The target was the eukaryotic small ribosomal subunit protein bS16c: MLKLRLKRCGRKKQPFYKIVVMNANSRRDGFAIEELGFYNPLNKTFKINKGRTIYRLKQGVQPTATLIDLLKKVNILTTPNIK

The starting binder was an antibody Fv: VH: DVQLQESGPSLVKPSQTLSLTCSVTGDSITKGYWSWIRKFPGNRLEYMGYVIYQGYANYNPSLKSRISITRDTSKNQYYLDLNSVTTEDTATYYCANGHGEYWGQGTLVTVSA VL: DIVLTQSPATLSVTPGNSVSLSCRASQSVDSNLHWYQQKSHESPRLLIKYVSQSLSGIPSRFSGSGSGTDFTLSINSVETEDFGMYFCQQDLDMPFTFGGGTKLEIK

Backbone model:
């Protein structure tokens, strides 16, 4: 099972996240199958490769709740319509 | 062997809701994303939207006020609801997997008084 | 919206000859460009994904090339079974869009 998630990187006092595809069942050494972008939690900025993200979603990669929120911001996902 | 099949009414009156079902066999809809596409008379294709894992979706902005795409994983089916239809919604409706490798046969829906 | 413009609208060819079909995007779609064939009374059939990636079960006479905004589907030595409609499609930004199509017909 592949997941789309944040992977903590950066220095101890300057946390930084990569947006990555990882195997949920294989957690050795935090190996990322693909890096799709980054997220800076201090100023809430981020960048994501939309084309590769769409490709991975088509393959069945499962985004975490945090990634769902980011995917809404880049118009890959949206809120439900009203009836 | 993956197969998709559309089902639903072939005739809908203006202002009603068009409701279609895509039944999927040979794969699970709990992964990937699952699409609805329609073809108008005159060979124009329009991508309507998709639903992904956990039921999140995205839609063509031109349809966003009227469209809903949902799923039922226990039945391995996903659905299209298009509200307030007009004769301009007359088209052949297809369901397809996210990669576009598997498509349903298509179902013609006519919107007429 | 990203507009995909296909040319020519109709392409007449004698079987055995080779042809190229053009798809131009109004802005870059990176590599998120796919080609479909649709024959009368059939569902679309994916021929080429991500510009140039072949698929199992698709004859090797079909190939794709291009980048950014300019894309080409090539059919080497057209066969009678190849006649029908051809569409390009982008899936980079919603709304995902299709081109207007090229009709391939016997000359």

The site comprised a helical stretch from target Lys50 to Gln59, the loop around Gln62, Ile68, and a loop from Asn75 to Asn81. The light chain and heavy CDR-H1 and CDR-H3 faced the helix, while heavy CDR-H2 lay along the Asn75 loop. Numbering is sequential along each chain, and residues not marked heavy or light belong to the target. Binding was never measured; all structures and outcomes were computational predictions.

The first step combined heavy Y56F and G98F, and predicted affinity fell sharply. Heavy Tyr56 had rested against Ile68, Lys72 and Leu77, and the heavy Gly98 backbone had hydrogen-bonded to Lys58. The variant could not be placed reliably, perhaps because a ring was too bulky for the glycine's position.

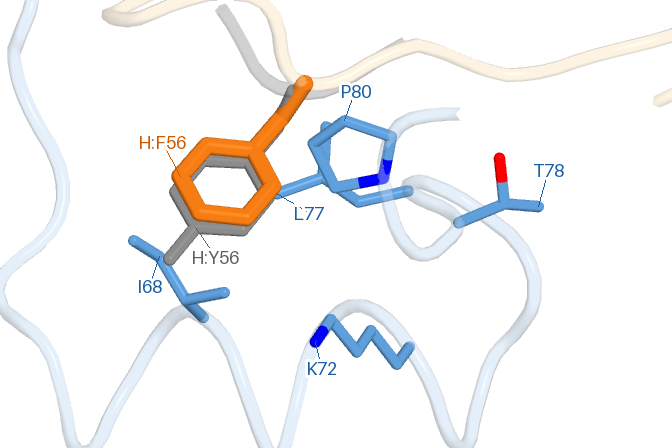
Heavy Y56F near target Ile68, Lys72 and Leu77, with the old side chain gray, the new one orange and target residues blue. Dashes in these pictures mark polar contacts in a single prediction; some don't hold up in repeat predictions, and the text doesn't count them.

Heavy Y50M with light Y50H underperformed badly in silico. Methionine lost the tyrosine's hydrogen bond to the Ile76 backbone and only grazed Ile54, while histidine kept little of the packing on Tyr55. The binder shifted, exchanging its salt bridge to Lys50 for one to Lys83.

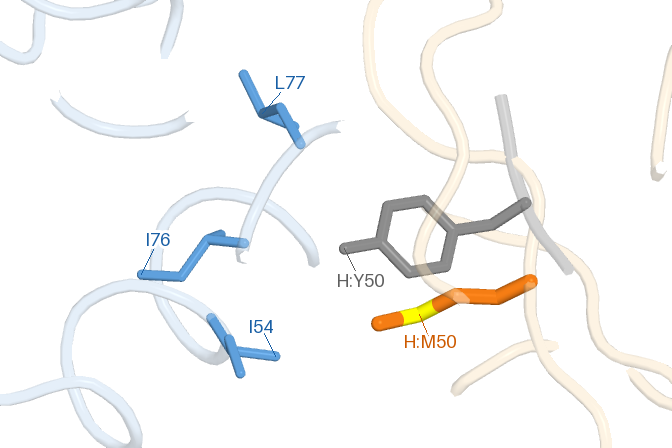
Heavy Y50M near target Ile54, Ile76 and Leu77.

With heavy Y53N and light N32K, predicted affinity fell. The short asparagine hardly reached Gln62, which the tyrosine ring had covered, and heavy Gly98 lost its bond to Lys58. Light Lys32 still met Gly51 but brought positive charge toward an already basic helix.

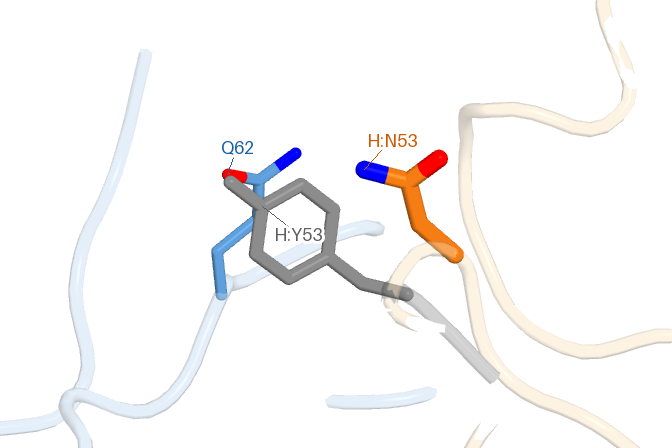
Heavy Y53N beside target Gln62.

Light N32M and D91A came next and lowered predicted affinity greatly. Light Asn32 had sat against Gly51, and light Asp91 had formed a salt bridge with Lys58. No dependable complex emerged, plausibly because alanine left the lysine without its countercharge.

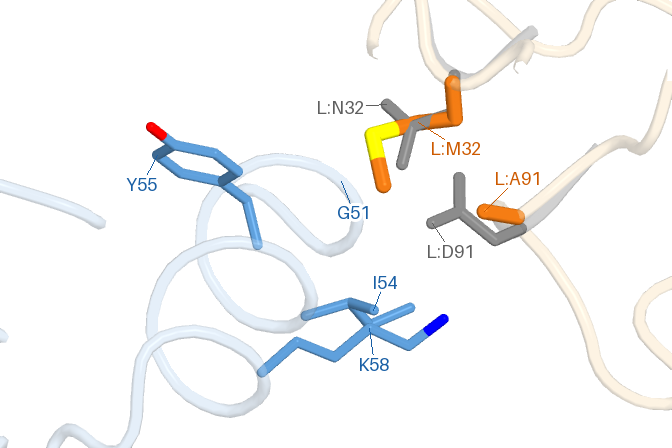
Light N32M and D91A near target Gly51, Ile54, Tyr55 and Lys58.

Heavy Y50Q plus G98S strongly underperformed in silico. The original residues had hydrogen-bonded to the Ile76 backbone and to Lys58, respectively. Both replacements can form hydrogen bonds, but the variant's placement was too uncertain to show whether they did.

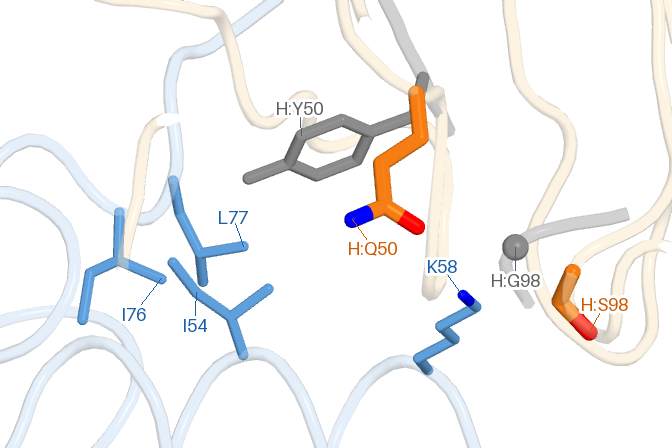
Heavy Y50Q and G98S near target Lys58, Ile76 and Leu77.

Pairing heavy H99T with light D93Y produced a large fall in predicted affinity. The histidine had packed against Lys58 and bonded to its backbone, whereas threonine only brushed Lys58 and Gln59. Light Tyr93 found no lasting contact to replace the salt bridge to Lys50. New interactions with Gln62 and Lys83 apparently did not compensate.

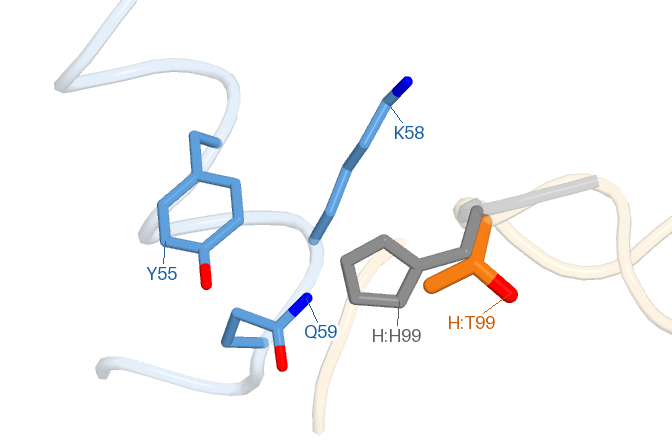
Heavy H99T near target Tyr55, Lys58 and Gln59.

For heavy Y33D with light Y50I, predicted affinity dropped steeply. Heavy Tyr33 had covered Ile54, Leu57 and Lys58, and light Tyr50 had leaned on Tyr55. No clear binding mode remained; a carboxylate may have been poorly suited to that largely nonpolar patch.

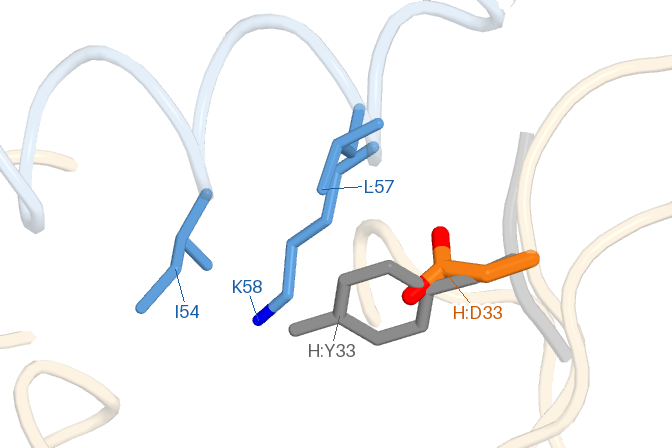
Heavy Y33D near target Ile54, Leu57 and Lys58.

Heavy Y56D and light F96R underperformed by a wide margin in silico, leaving no trustworthy pose. Charges replaced rings that had touched hydrophobic residues: Ile68 and Leu77 for heavy Tyr56, and Ile54 for light Phe96. Burying either charge would probably be costly.

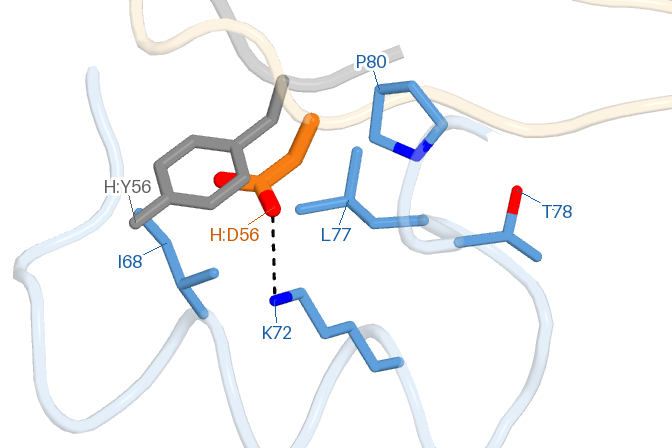
Heavy Y56D near target Ile68, Lys72 and Leu77.

Heavy Y59H with light Y50L raised predicted affinity, and both were carried forward. Histidine traded packing on Thr78 and Asn81 for a hydrogen bond to Asn81, while leucine maintained contact with Tyr55. Light Asn32 gained a bond to the Gly51 backbone, heavy Ala57 bonded further to Thr78, and light Asp91 reached Ile54, although heavy Gly98 released Lys58. The gain could not be assigned to either mutation alone.

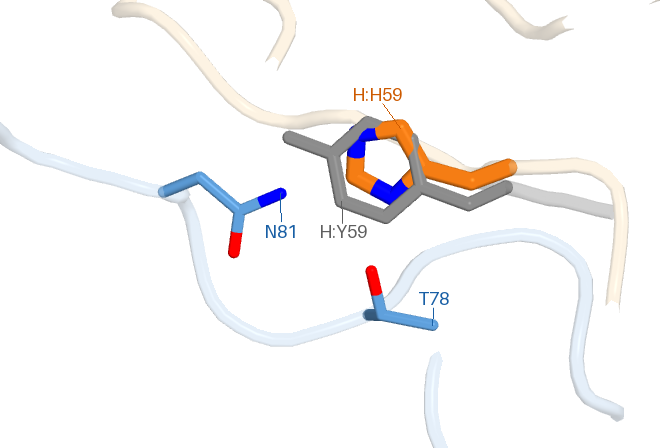
Heavy Y59H near target Thr78 and Asn81.

On this background, light N32Q and D91Y caused predicted affinity to fall markedly. The former residues had bonded to Gly51 and paired with Lys58, and the variant had no reliable placement. Loss of the negative charge, or crowding by larger side chains, may have contributed.

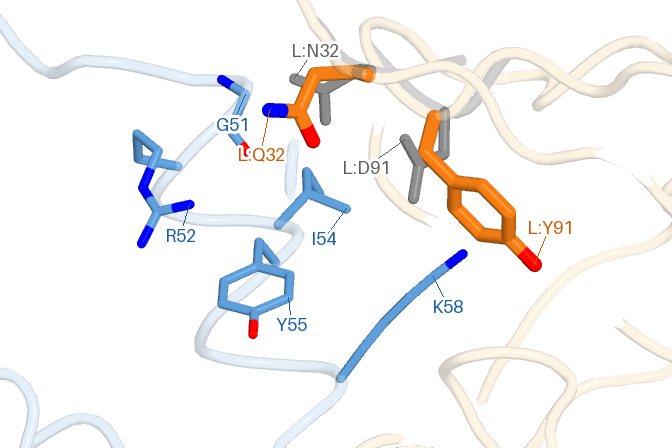
Light D91Y and N32Q near target Gly51, Ile54 and Lys58, with the variant laid onto the earlier design's pose.

Light N32S with L92M left predicted affinity essentially unchanged, and the pair was not kept. Serine gave up the hydrogen bond to Gly51, suggesting that it was dispensable. Light Met92, like the leucine, only skimmed Lys50 and Gly51.

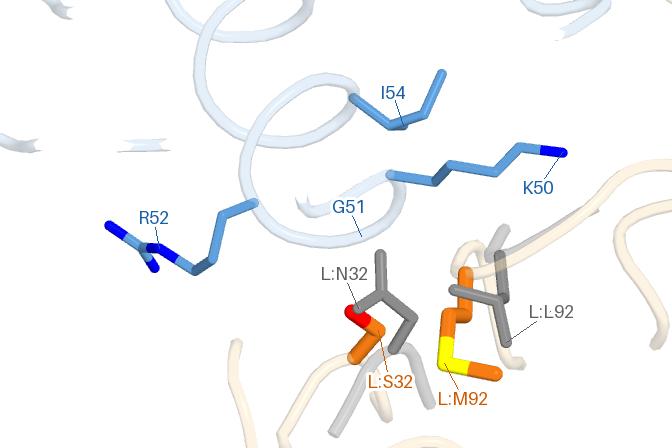
Light N32S and L92M near target Lys50 and Gly51.

The next step, light Q89R with D91E, heavily underperformed the best design so far in silico and yielded no credible complex. Light Gln89 had made no stable target contact. Glutamate preserved the charge facing Lys58, but its extra length, or competition from the new arginine, may have disrupted the salt bridge.

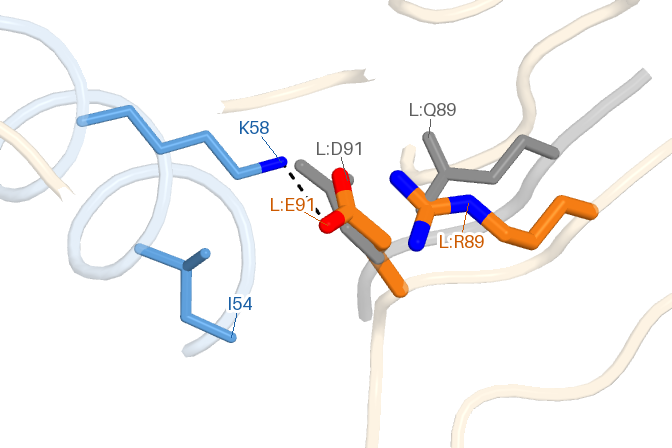
Light D91E and Q89R near target Ile54 and Lys58.

Heavy I52N and Y56N brought a steep decline in predicted affinity. Both original side chains had packed on Leu77; heavy Asn52 scarcely touched it, and heavy Asn56 bonded to Asn81 instead. The binder moved and lost its hydrogen bonds from heavy Tyr50 to Ile76 and heavy Ala57 to Thr78, suggesting that hydrophobic packing had held the loops in register.

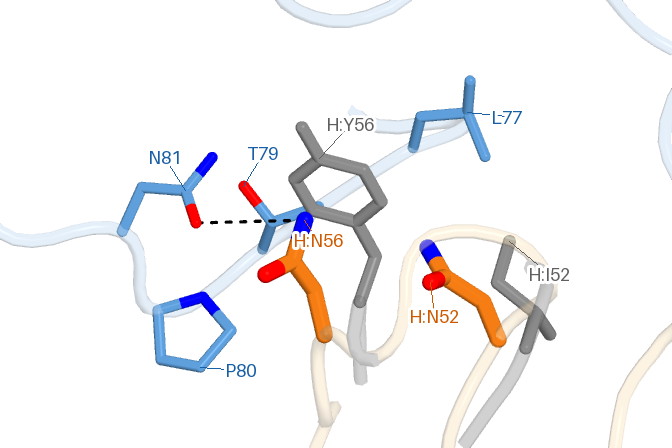
Heavy Y56N and I52N near target Leu77, Pro80 and Asn81, with the old binder laid onto the new pose.

Heavy H59Y, a reversion, together with heavy H99F outperformed the best design so far in silico, and both were retained. Tyrosine returned to Thr78 at the expense of the bond to Asn81. Phenylalanine kept the histidine's contacts with Tyr55 and Lys58 and extended to Gln59, so broader nonpolar coverage may have helped.

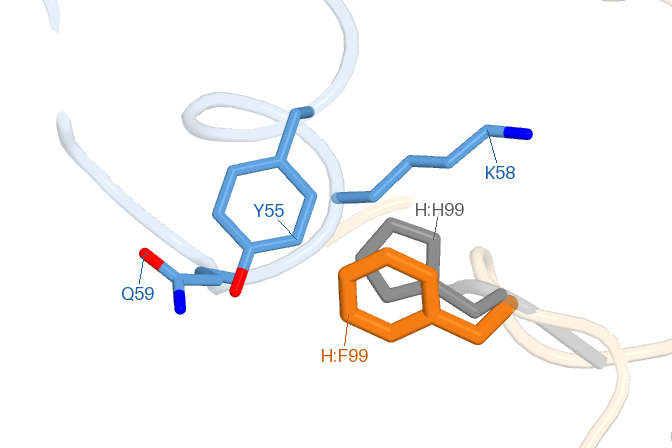
Heavy H99F near target Tyr55, Lys58 and Gln59.

Under heavy Y53F and light F96Y, predicted affinity fell. Heavy Phe53 still lay against Gln62, but light Tyr96 retained little contact with Ile54. The added hydroxyl may have fitted poorly there, although the two effects were not separated.

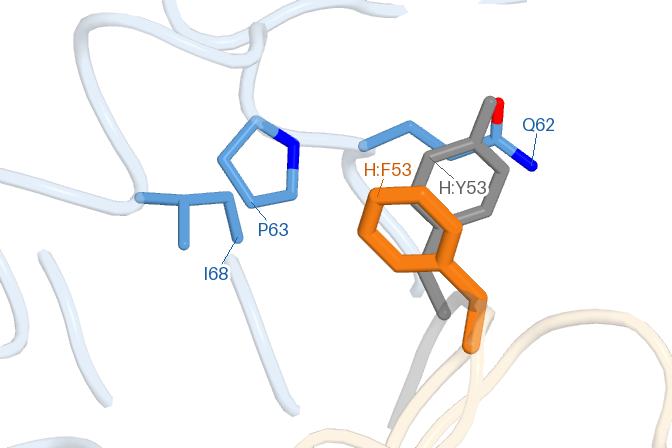
Heavy Y53F near target Gln62, Pro63 and Ile68.

Heavy I52L plus G98F underperformed severely in silico, with no settled pose. The isoleucine had packed on Leu77, and the glycine had by then regained its bond to Lys58. Every replacement of this glycine had accompanied a large loss, consistent with limited space, though none was tested alone.

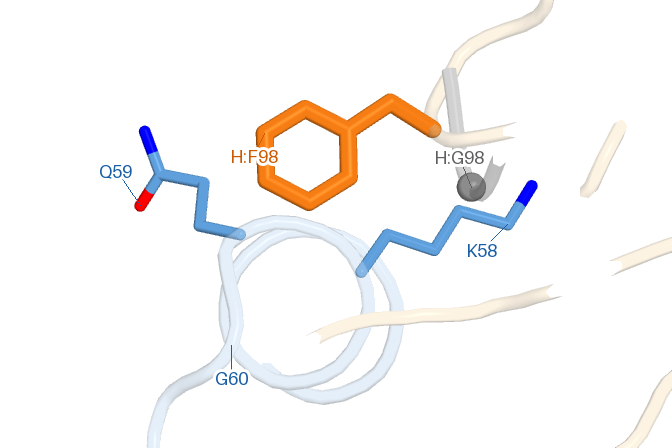
Heavy G98F near target Lys58, Gln59 and Gly60.

Predicted affinity rose with heavy Y33L and A57L, which were both adopted. Heavy Leu33 stayed on Lys58 but left target Leu57, which heavy Ile52 now contacted. Heavy Leu57 preserved the backbone pairing with Thr78 and added packing on Pro80, a natural partner for an aliphatic side chain. Heavy Asn58 also settled against Thr78.

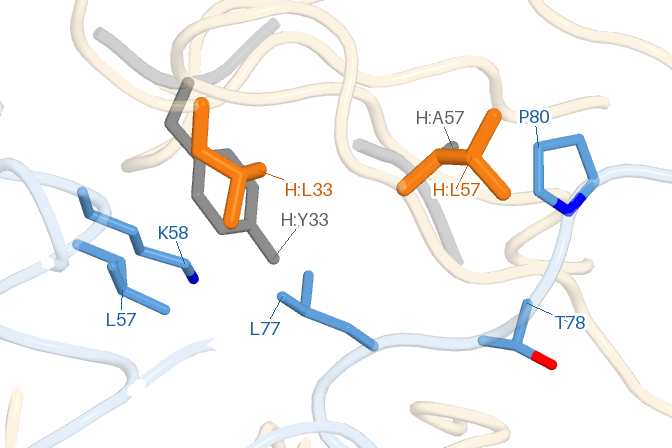
Heavy A57L and Y33L near target Leu57, Lys58, Thr78 and Pro80.

Reverting heavy F99H and light L50Y performed about equally in silico, and the best design so far stood. Both residues still touched Tyr55, while the heavy-chain contact with Gln59 and that of light Asp91 with Ile54 disappeared. This variant differed from the start only by heavy Y33L and A57L, suggesting that this pair could supply much of the overall gain.

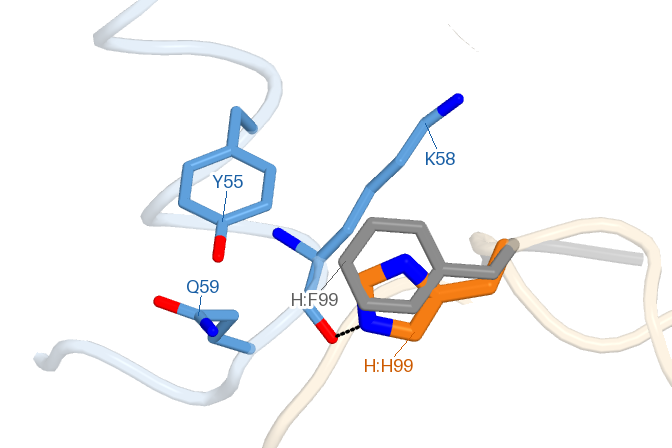
Heavy F99H near target Tyr55, Lys58 and Gln59.

The best design overall carried heavy Y33L, A57L and H99F and light Y50L. It far outperformed the start in silico and had a confidently modelled interface.

Its sequence was: VH: DVQLQESGPSLVKPSQTLSLTCSVTGDSITKGLWSWIRKFPGNRLEYMGYVIYQGYLNYNPSLKSRISITRDTSKNQYYLDLNSVTTEDTATYYCANGFGEYWGQGTLVTVSA VL: DIVLTQSPATLSVTPGNSVSLSCRASQSVDSNLHWYQQKSHESPRLLIKLVSQSLSGIPSRFSGSGSGTDFTLSINSVETEDFGMYFCQQDLDMPFTFGGGTKLEIK

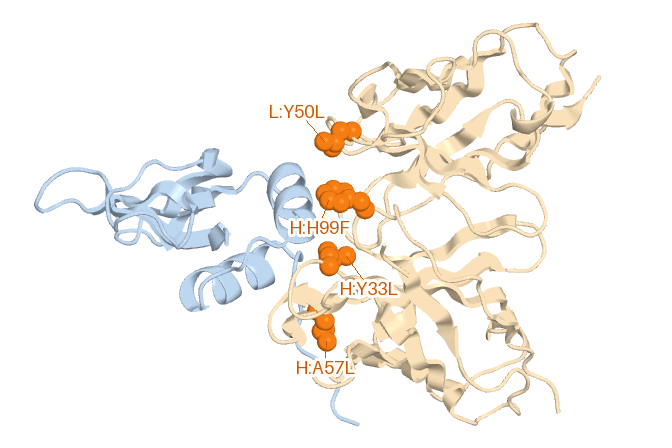
The final complex, with the target pale blue, the binder pale orange and side chains differing from the start as orange spheres.

Taken together, the predictions favored a binder that held both the basic helix and the Asn75 loop, although paired mutations left individual preferences tentative. At the helix, they favored aspartates at light 91 and 93 opposite Lys58 and Lys50, phenylalanine at light 96 against Ile54, and glycine at heavy 98. Near Tyr55, heavy 99 accepted phenylalanine or histidine, and light 50 leucine or tyrosine. At the loop, they favored heavy Tyr50 and Asn58 bonding to the target backbone, heavy Ile52 and Tyr56 covering Leu77, and leucine at heavy 57 reaching Pro80. Leucine at heavy 33 and tyrosine at heavy 53, against Lys58 and Gln62, completed the preferred surface. The predictions argued against removing the aspartates, enlarging heavy Gly98, and placing charged or small polar side chains against the hydrophobic patches.